# Side-chain replacements in a nanobody against a bacterial DUF3224 protein

## The starting design and its site

The starting design is a nanobody modelled with its three binding loops against several strands and an adjoining loop of a bacterial DUF3224 domain-containing protein. All structures and binding outcomes described here come from computation, and none has been measured.

Target sequence: MSEKIADFSLKHVGTTYTRNEEGQVVSYLNFEGEVSAYGGVYGTMKVVENFTEATATGGNCSWIGEALNADGTRLFGDGEGTWDQTPPDHNYKVKMEGEESNGRKTRSEGAIIFGEPARFEGTVYIRD

Starting nanobody: EVQLVESGGGLVQAGGSLRLSCVASGIDLEFDTLAWYRQPPGNERDWVATILFSDTQYADSVKGRFTVSRDNAKNTLYLQMNSLEPEDTATYYCWDYDDDIWGQGTLVTVSS

Modelled complex:
Amino acid sequence: MSEKIADFSLKHVGTTYTRNEEGQVVSYLNFEGEVSAYGGVYGTMKVVENFTEATATGGNCSWIGEALNADGTRLFGDGEGTWDQTPPDHNYKVKMEGEESNGRKTRSEGAIIFGEPARFEGTVYIRD
Amino acid sequence: EVQLVESGGGLVQAGGSLRLSCVASGIDLEFDTLAWYRQPPGNERDWVATILFSDTQYADSVKGRFTVSRDNAKNTLYLQMNSLEPEDTATYYCWDYDDDIWGQGTLVTVSS
């Protein structure tokens, strides 16, 4: 199957909320952490939801982030995926497909686990 | 074929301990929401515990006595049951929420 690149456990460090021209809530969830094979990782997950449907249990999401390698090199990564609420209450399963700035394609699976702080835990794989 | 197989049940005296295992084949458990349920004789299945990554949750009736855990290398879900009471007598089932797959169950009988 796919080759694993790394396991990750990123700390939520803040969320910015805006409303777009359609009146939807746009959430930018920021995460950071040390990830083997990448170094220091910083990234933002974007979620767009209808204001009047505050109890949505799933939707689309996107990611844009950066890895700061110990050797001084940098790597961007982005991706698109889905989120789905899972028992119990405020845990959210996340599945993403993405691409790194060096052209490497990735796939990841994980979950955002509610907590203080919340954490985004998961695994990233090479994608063919 | 995807299967979940429980084991580790048996007869134990009140105050005793058991560890149940649930071994998966055909799927990886690592990313799934997994749970233990139990069905006392003549009753419906009751939720016992849920695990997803680092998050664990328990029914009030078992908090402090039961611990759910997972060994990803063995693709196995565990339930450690301590300070067992006769009211814990039930068939215990593991459940994979993501695939909606149940095991066949393992019977735990707690004698007074």

Residues are numbered sequentially along each chain, without an antibody numbering scheme. CDR2 rests on the target strands around Ala111, Ile113 and Glu121, while CDR1 reaches toward target Tyr125. Both CDR1 and CDR3 engage target Lys93, and all three loops touch the target loop running from Thr86 to Pro88. This design is the first running best.

## CDR2 and the flanking loops

Round 1 makes the replacement Leu52Ile in the binder, where leucine lies against target Asn91, Lys93, Ala111 and Ile113. The variant ranks far worse and cannot be placed reliably. In these surroundings, branching closer to the backbone may spoil the fit.

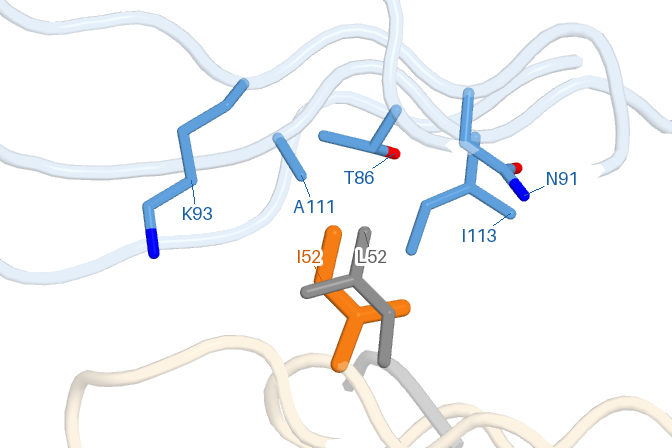
Leu52Ile, with the old side chain gray, the new one orange, and target Thr86, Asn91, Lys93, Ala111 and Ile113 blue. Only one of the repeated predictions is pictured each time, with dashes for its possible hydrogen bonds; a bond that most other predictions lack is treated as absent in the text.

In round 2, Asp99Ser alters a CDR3 residue with no lasting target contact. It is predicted to be harmless but is not kept. Serine is equally unengaged, which probably explains the indifference.

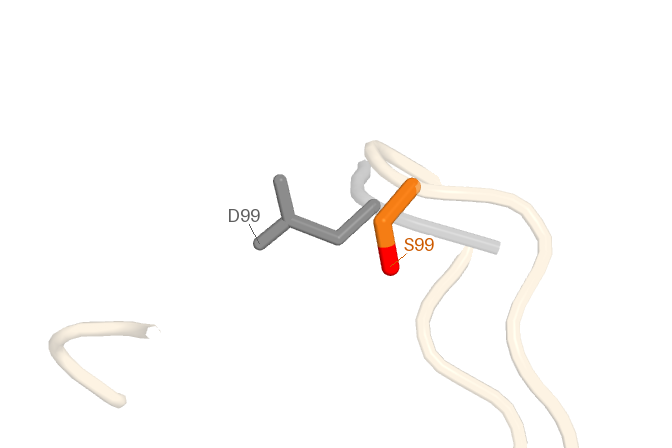
Asp99Ser, with no target residue near enough to draw.

Round 3 combines Asp32Asn/Leu52Thr/Tyr97Gln. Besides the packed leucine, this replaces an aspartate that grazes target Lys93 and a tyrosine resting on target Pro87. The combination ranks far worse, with no dependable pose. Lost nonpolar surface is a plausible cause, though no replacement is isolated.

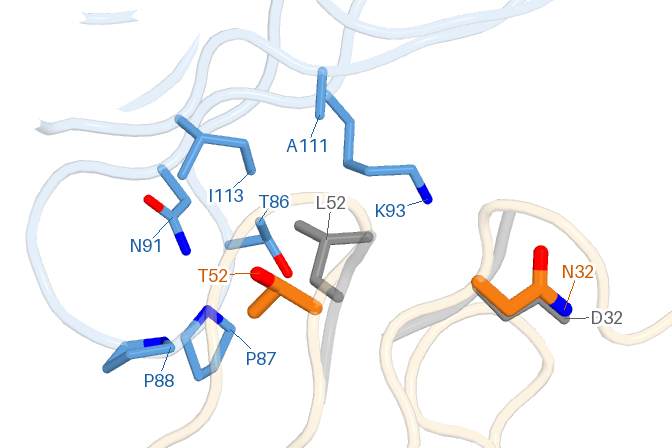
Leu52Thr and Asp32Asn overlaid on the earlier pose, near target Asn91, Lys93 and Ile113.

Round 4 tries Phe31Leu/Leu52Ile/Tyr97Trp, revisiting two of those positions and adding Phe31, whose ring meets target Glu109, Thr123 and Tyr125. The design ranks better and becomes the running best.

Trp97 spreads across target Asp84, Thr86, Pro87 and Lys93. Leu31 gives up target Thr123 but keeps the backbone hydrogen bond to Lys93, and Ile52 touches target Asn91 and Ile113. Elsewhere in the binder, Trp47 reaches target Pro88, Gln57 takes over from Asp55 in bonding to target Asn91, and Thr33 loses its bond to target Thr86. The broad indole may drive the gain, but the replacements cannot be separated. Ile52, very harmful alone, evidently depends on its context.

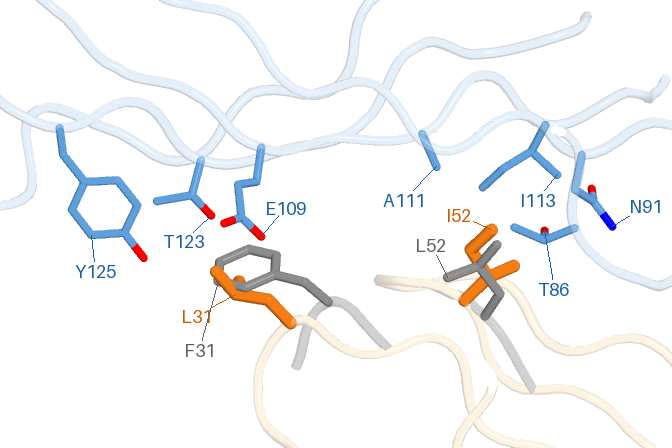
Leu52Ile and Phe31Leu among target Asn91, Glu109, Ile113 and Tyr125.

Round 5 tests Leu29Ile at a CDR1 position with no persistent hold on the target. The ranking hardly moves, and leucine stays. Isoleucine likewise finds no partner.

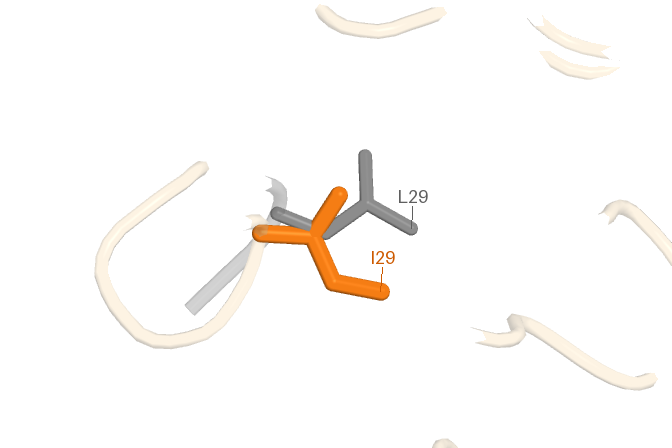
Leu29Ile, with no target residue in drawing range.

Round 6 applies Leu31Phe/Ile52Leu/Trp97Lys, restoring the original residues beside target Tyr125 and Ile113 and removing the indole from the target loop. It is predicted to be very harmful, and no clear pose emerges. Because the variant differs from the starting design only at position 97, suspicion falls on lysine, which lacks a ring and would bring positive charge near target Lys93.

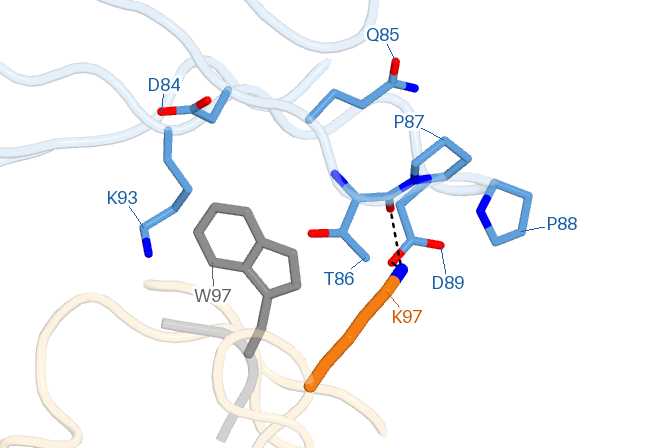
Trp97Lys beside target Asp84, Thr86, Pro87 and Lys93.

## The strand surface around target Ala111

In round 7, Phe53Ser/Gln57Tyr/Asp98Tyr changes three engaged residues. Phe53 covers target Lys93, Gly110, Ala111, Glu121 and Gly122, Gln57 meets target Pro88 and Asn91, and Asp98 forms a salt bridge with target Lys93. The result ranks far worse and has no reliable placement. Losing the ring, the charge pair or both could account for this.

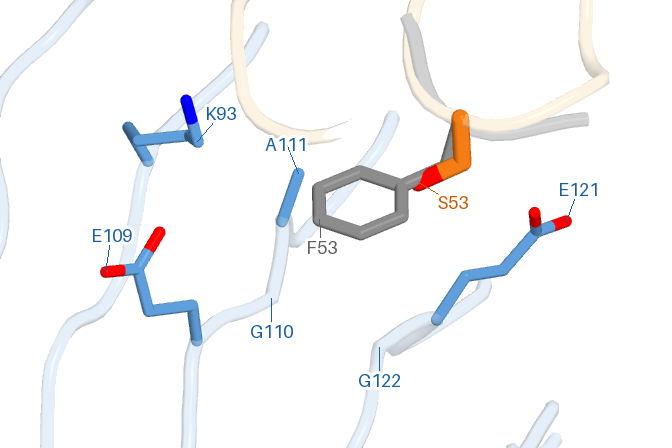
Phe53Ser superimposed on the earlier pose, over target Gly110, Ala111 and Gly122.

Round 8, Ile52Gly/Phe53Ile/Ser54Tyr, replaces both hydrophobic CDR2 residues on the strands and the serine that hydrogen-bonds to target Glu121. A large drop in rank follows, leaving the pose uncertain. Packing and polar anchoring are probably disrupted together.

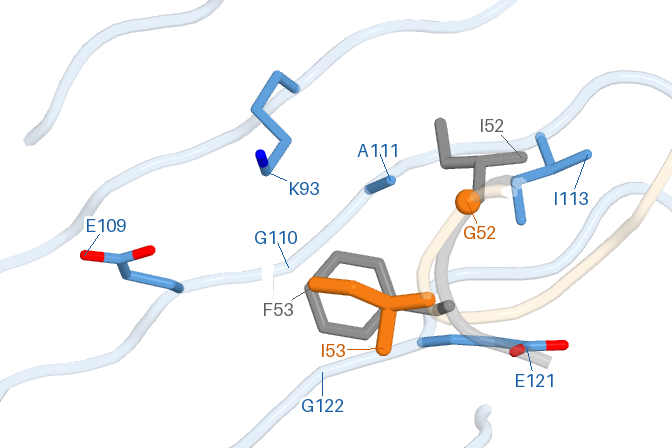
Phe53Ile and Ile52Gly laid onto the earlier pose, near target Ala111, Ile113 and Glu121.

Round 9 introduces Leu31Phe/Ile52Glu/Trp97Lys at residues touching target Tyr125, Ile113 and Pro87, respectively. It ranks far worse, without a settled pose. A carboxylate may suit the nonpolar Ile113 poorly, but round 6 fares similarly without one.

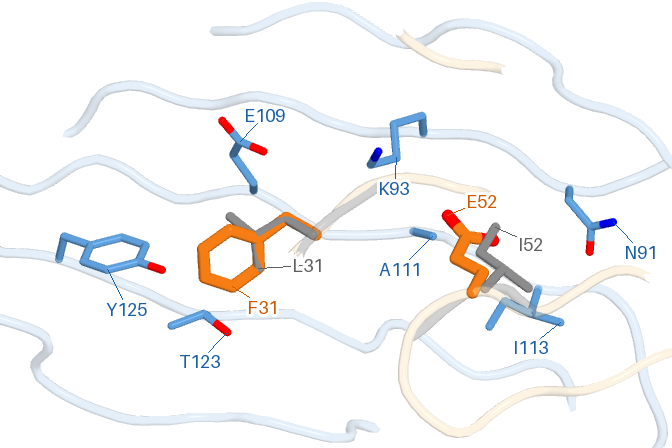
Leu31Phe and Ile52Glu on the earlier pose, with target Asn91, Glu109, Ile113 and Tyr125.

Round 10 changes only the ring lying over target Gly110 and Ala111, through Phe53His. This is predicted to be harmful. Histidine retains only target Glu121 and Gly122, and a new salt bridge from binder Asp98 to target Lys95 does not compensate. Glycine and alanine leave a shallow surface that a larger, less polar phenyl ring probably covers better.

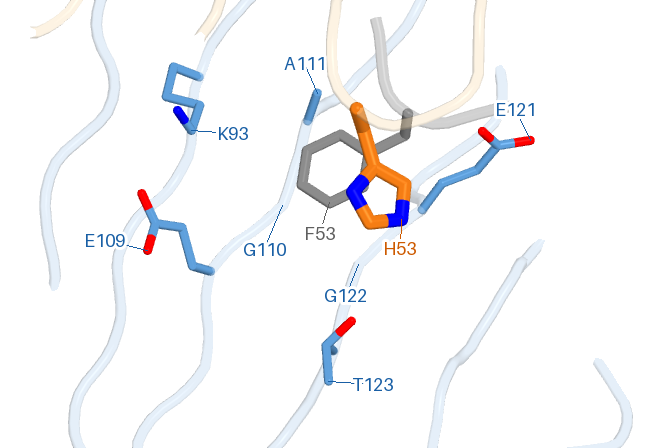
Phe53His with target Gly110, Ala111, Glu121 and Gly122.

In round 11, Thr50Met/Phe53Trp/Gln57Met enlarges that ring and replaces two residues touching target Pro88. The variant ranks far worse and yields no trustworthy pose. Tryptophan may be too bulky here, although the methionines, one displacing the hydrogen-bond partner of target Asn91, could also be responsible.

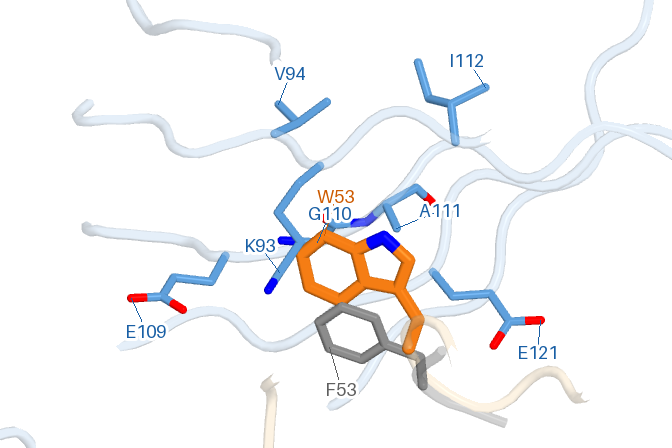
Phe53Trp overlaid on the earlier pose, beside target Lys93, Gly110, Ala111 and Glu121.

Round 12 makes Asp32Glu/Ile52Leu/Ser54Pro, at residues that respectively brush target Lys93, lean on Ile113 and bond to Glu121. The set is predicted to be very harmful, and its placement is unresolved. Proline is a reasonable suspect, since it has neither serine's hydroxyl nor a backbone amide hydrogen.

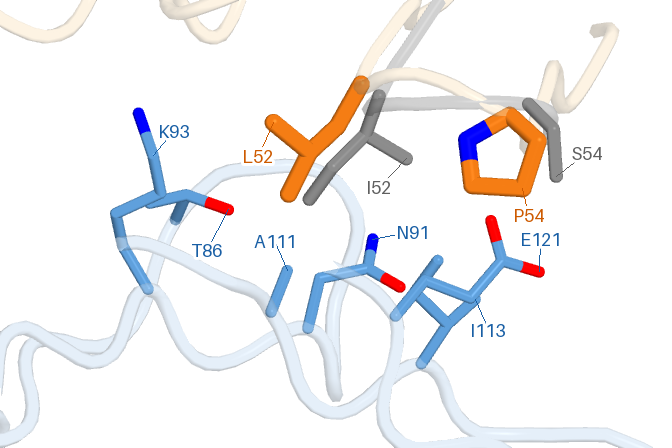
Ile52Leu and Ser54Pro on the earlier pose, near target Asn91, Ile113 and Glu121.

## The neighbourhood of target Lys93

Round 13 tests Leu29Ile/Leu31Ile/Trp97Tyr. Leu29 is unengaged, Leu31 lies on target Glu109 and Tyr125, and Trp97 spans the target loop and Lys93. The design ranks worse. Ile31 preserves its contacts, whereas Tyr97 bonds to the backbone of target Gln85 but loses Asp84 and Lys93. Binder Thr50 and Gln57 also leave target Pro88, and binder Glu30 approaches the like-charged target Asp7. The smaller ring is a likely, though unisolated, cause.

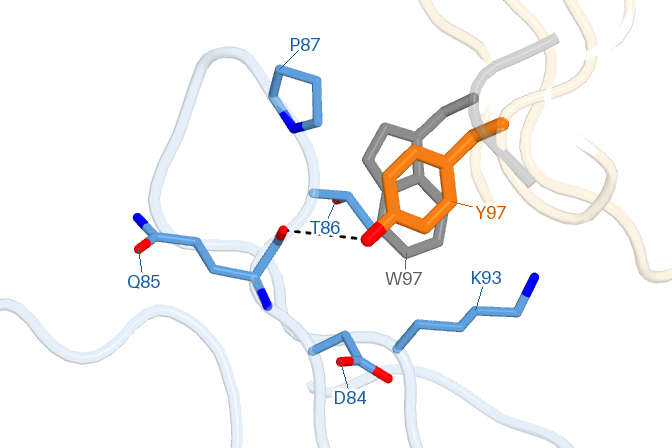
Trp97Tyr with target Asp84, Gln85, Thr86, Pro87 and Lys93.

Round 14 returns to the phenyl ring on the glycine-rich patch with Phe53Lys. The ranking falls sharply, and no convincing pose remains. A flexible, charged chain presumably cannot stand in for a flat nonpolar face, especially beside target Lys93.

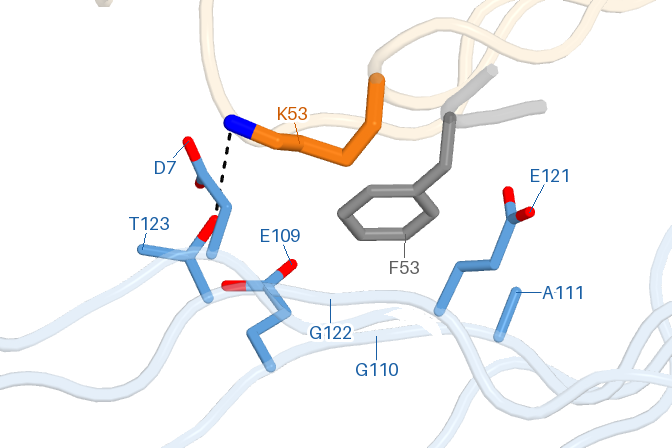
Phe53Lys near target Glu109, Gly110, Ala111 and Glu121.

In round 15, Asp32Arg reverses the charge of a residue that only skims target Lys93. It is predicted to be very harmful, with no secure placement. So slight a contact does not explain the result, although repulsion from the lysine or a distorted CDR1 might.

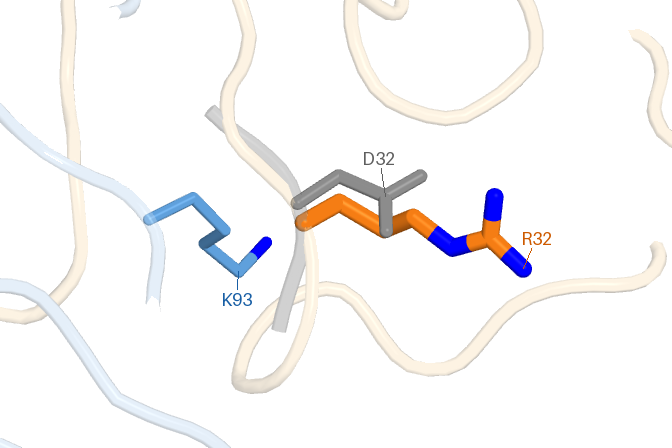
Asp32Arg beside target Lys93.

## The target loop and the edge of CDR2

Round 16 makes Asp55Ile, where aspartate leans on target Ile113. The variant ranks about the same and is not carried forward. Isoleucine adds contact with target Glu121 while binder Thr50 loses target Pro88, suggesting little net value in nonpolar bulk here.

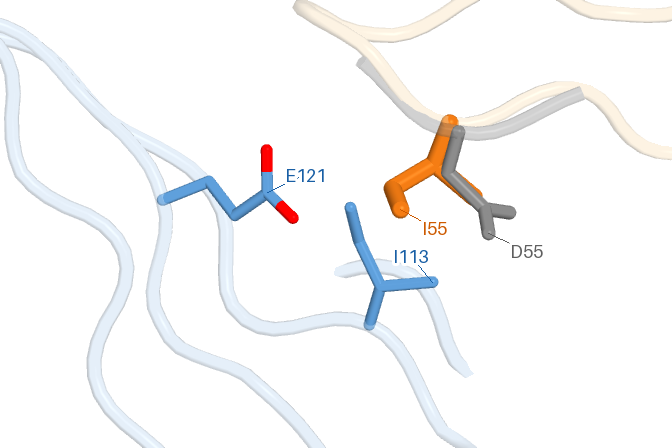
Asp55Ile with target Ile113 and Glu121.

Round 17 introduces Thr33Val at a residue in only glancing contact with target Thr86, Pro87 and Lys93. It ranks far better and becomes the running best. Valine settles against Thr86, although binder Thr50 and Gln57 slip off target Pro88. The threonine hydroxyl has lacked its bond to Thr86 since round 4, so exchanging it for a methyl may remove the cost of burying an unsatisfied polar group.

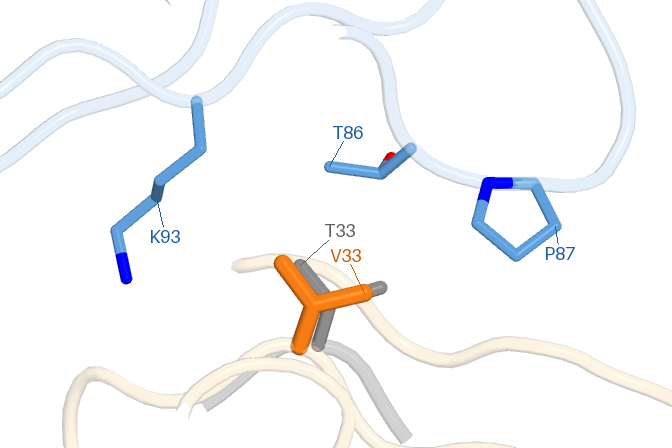
Thr33Val beside target Thr86, Pro87 and Lys93.

Round 18 applies Asp55Glu/Thr56Lys/Gln57Lys. Asp55 touches target Ile113, Thr56 has no regular partner, and Gln57 bonds to target Asn91. The combination is predicted to be helpful and is kept. Glu55 forms a salt bridge with target Arg119, while Lys57 forms one with target Asp89, touches Pro88 and preserves the Asn91 bond. Lys56 remains free. Binder Thr50 regains target Pro88, though binder Asp32 now lies near the like-charged target Glu109. The new charge pairs plausibly explain the gain, but neither is tested alone.

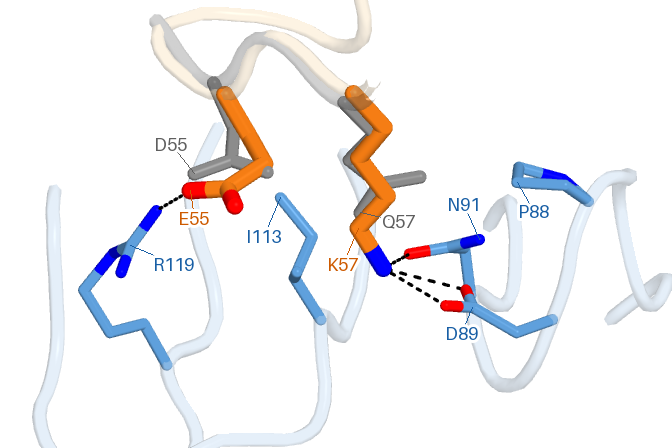
Gln57Lys and Asp55Glu with target Pro88, Asp89, Asn91, Ile113 and Arg119.

## The whole interface

The best design overall carries Phe31Leu/Thr33Val/Leu52Ile/Asp55Glu/Thr56Lys/Gln57Lys/Tyr97Trp. It ranks far better than the start, and its interface is predicted with confidence.

Final nanobody: EVQLVESGGGLVQAGGSLRLSCVASGIDLELDVLAWYRQPPGNERDWVATIIFSEKKYADSVKGRFTVSRDNAKNTLYLQMNSLEPEDTATYYCWDWDDDIWGQGTLVTVSS

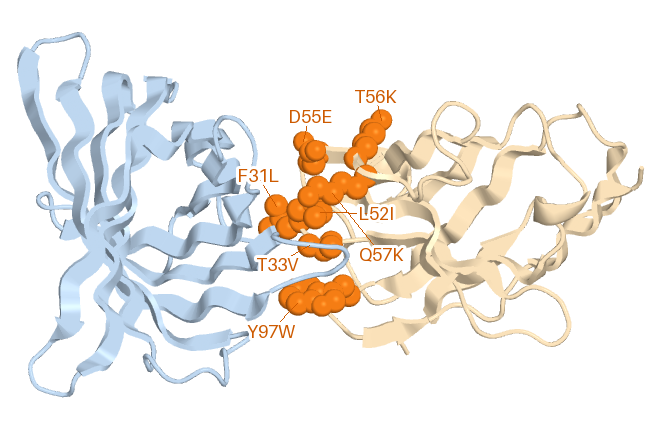
The final complex, with the target pale blue, the binder pale orange and side chains that differ from the start as orange spheres.

The predictions favor a binder with two aromatic anchors: Phe53 on the target's Gly110, Ala111 and Gly122 patch, and Trp97 across its Thr86 and Pro87 loop. A small nonpolar valine at binder position 33 gives the clearest individual gain, while Leu31 and Ile52 are supported in company with Trp97. Around this core, the preferred polar groups complement the target, pairing binder Ser54 with Glu121, Glu55 with Arg119, Lys57 with Asp89 and Asp98 with Lys93.

The changes tried at binder positions 29 and 99 matter little. The predictions argue against histidine or lysine at 53, arginine at 32 and probably lysine at 97, and against changing position 52 without regard to its neighbours.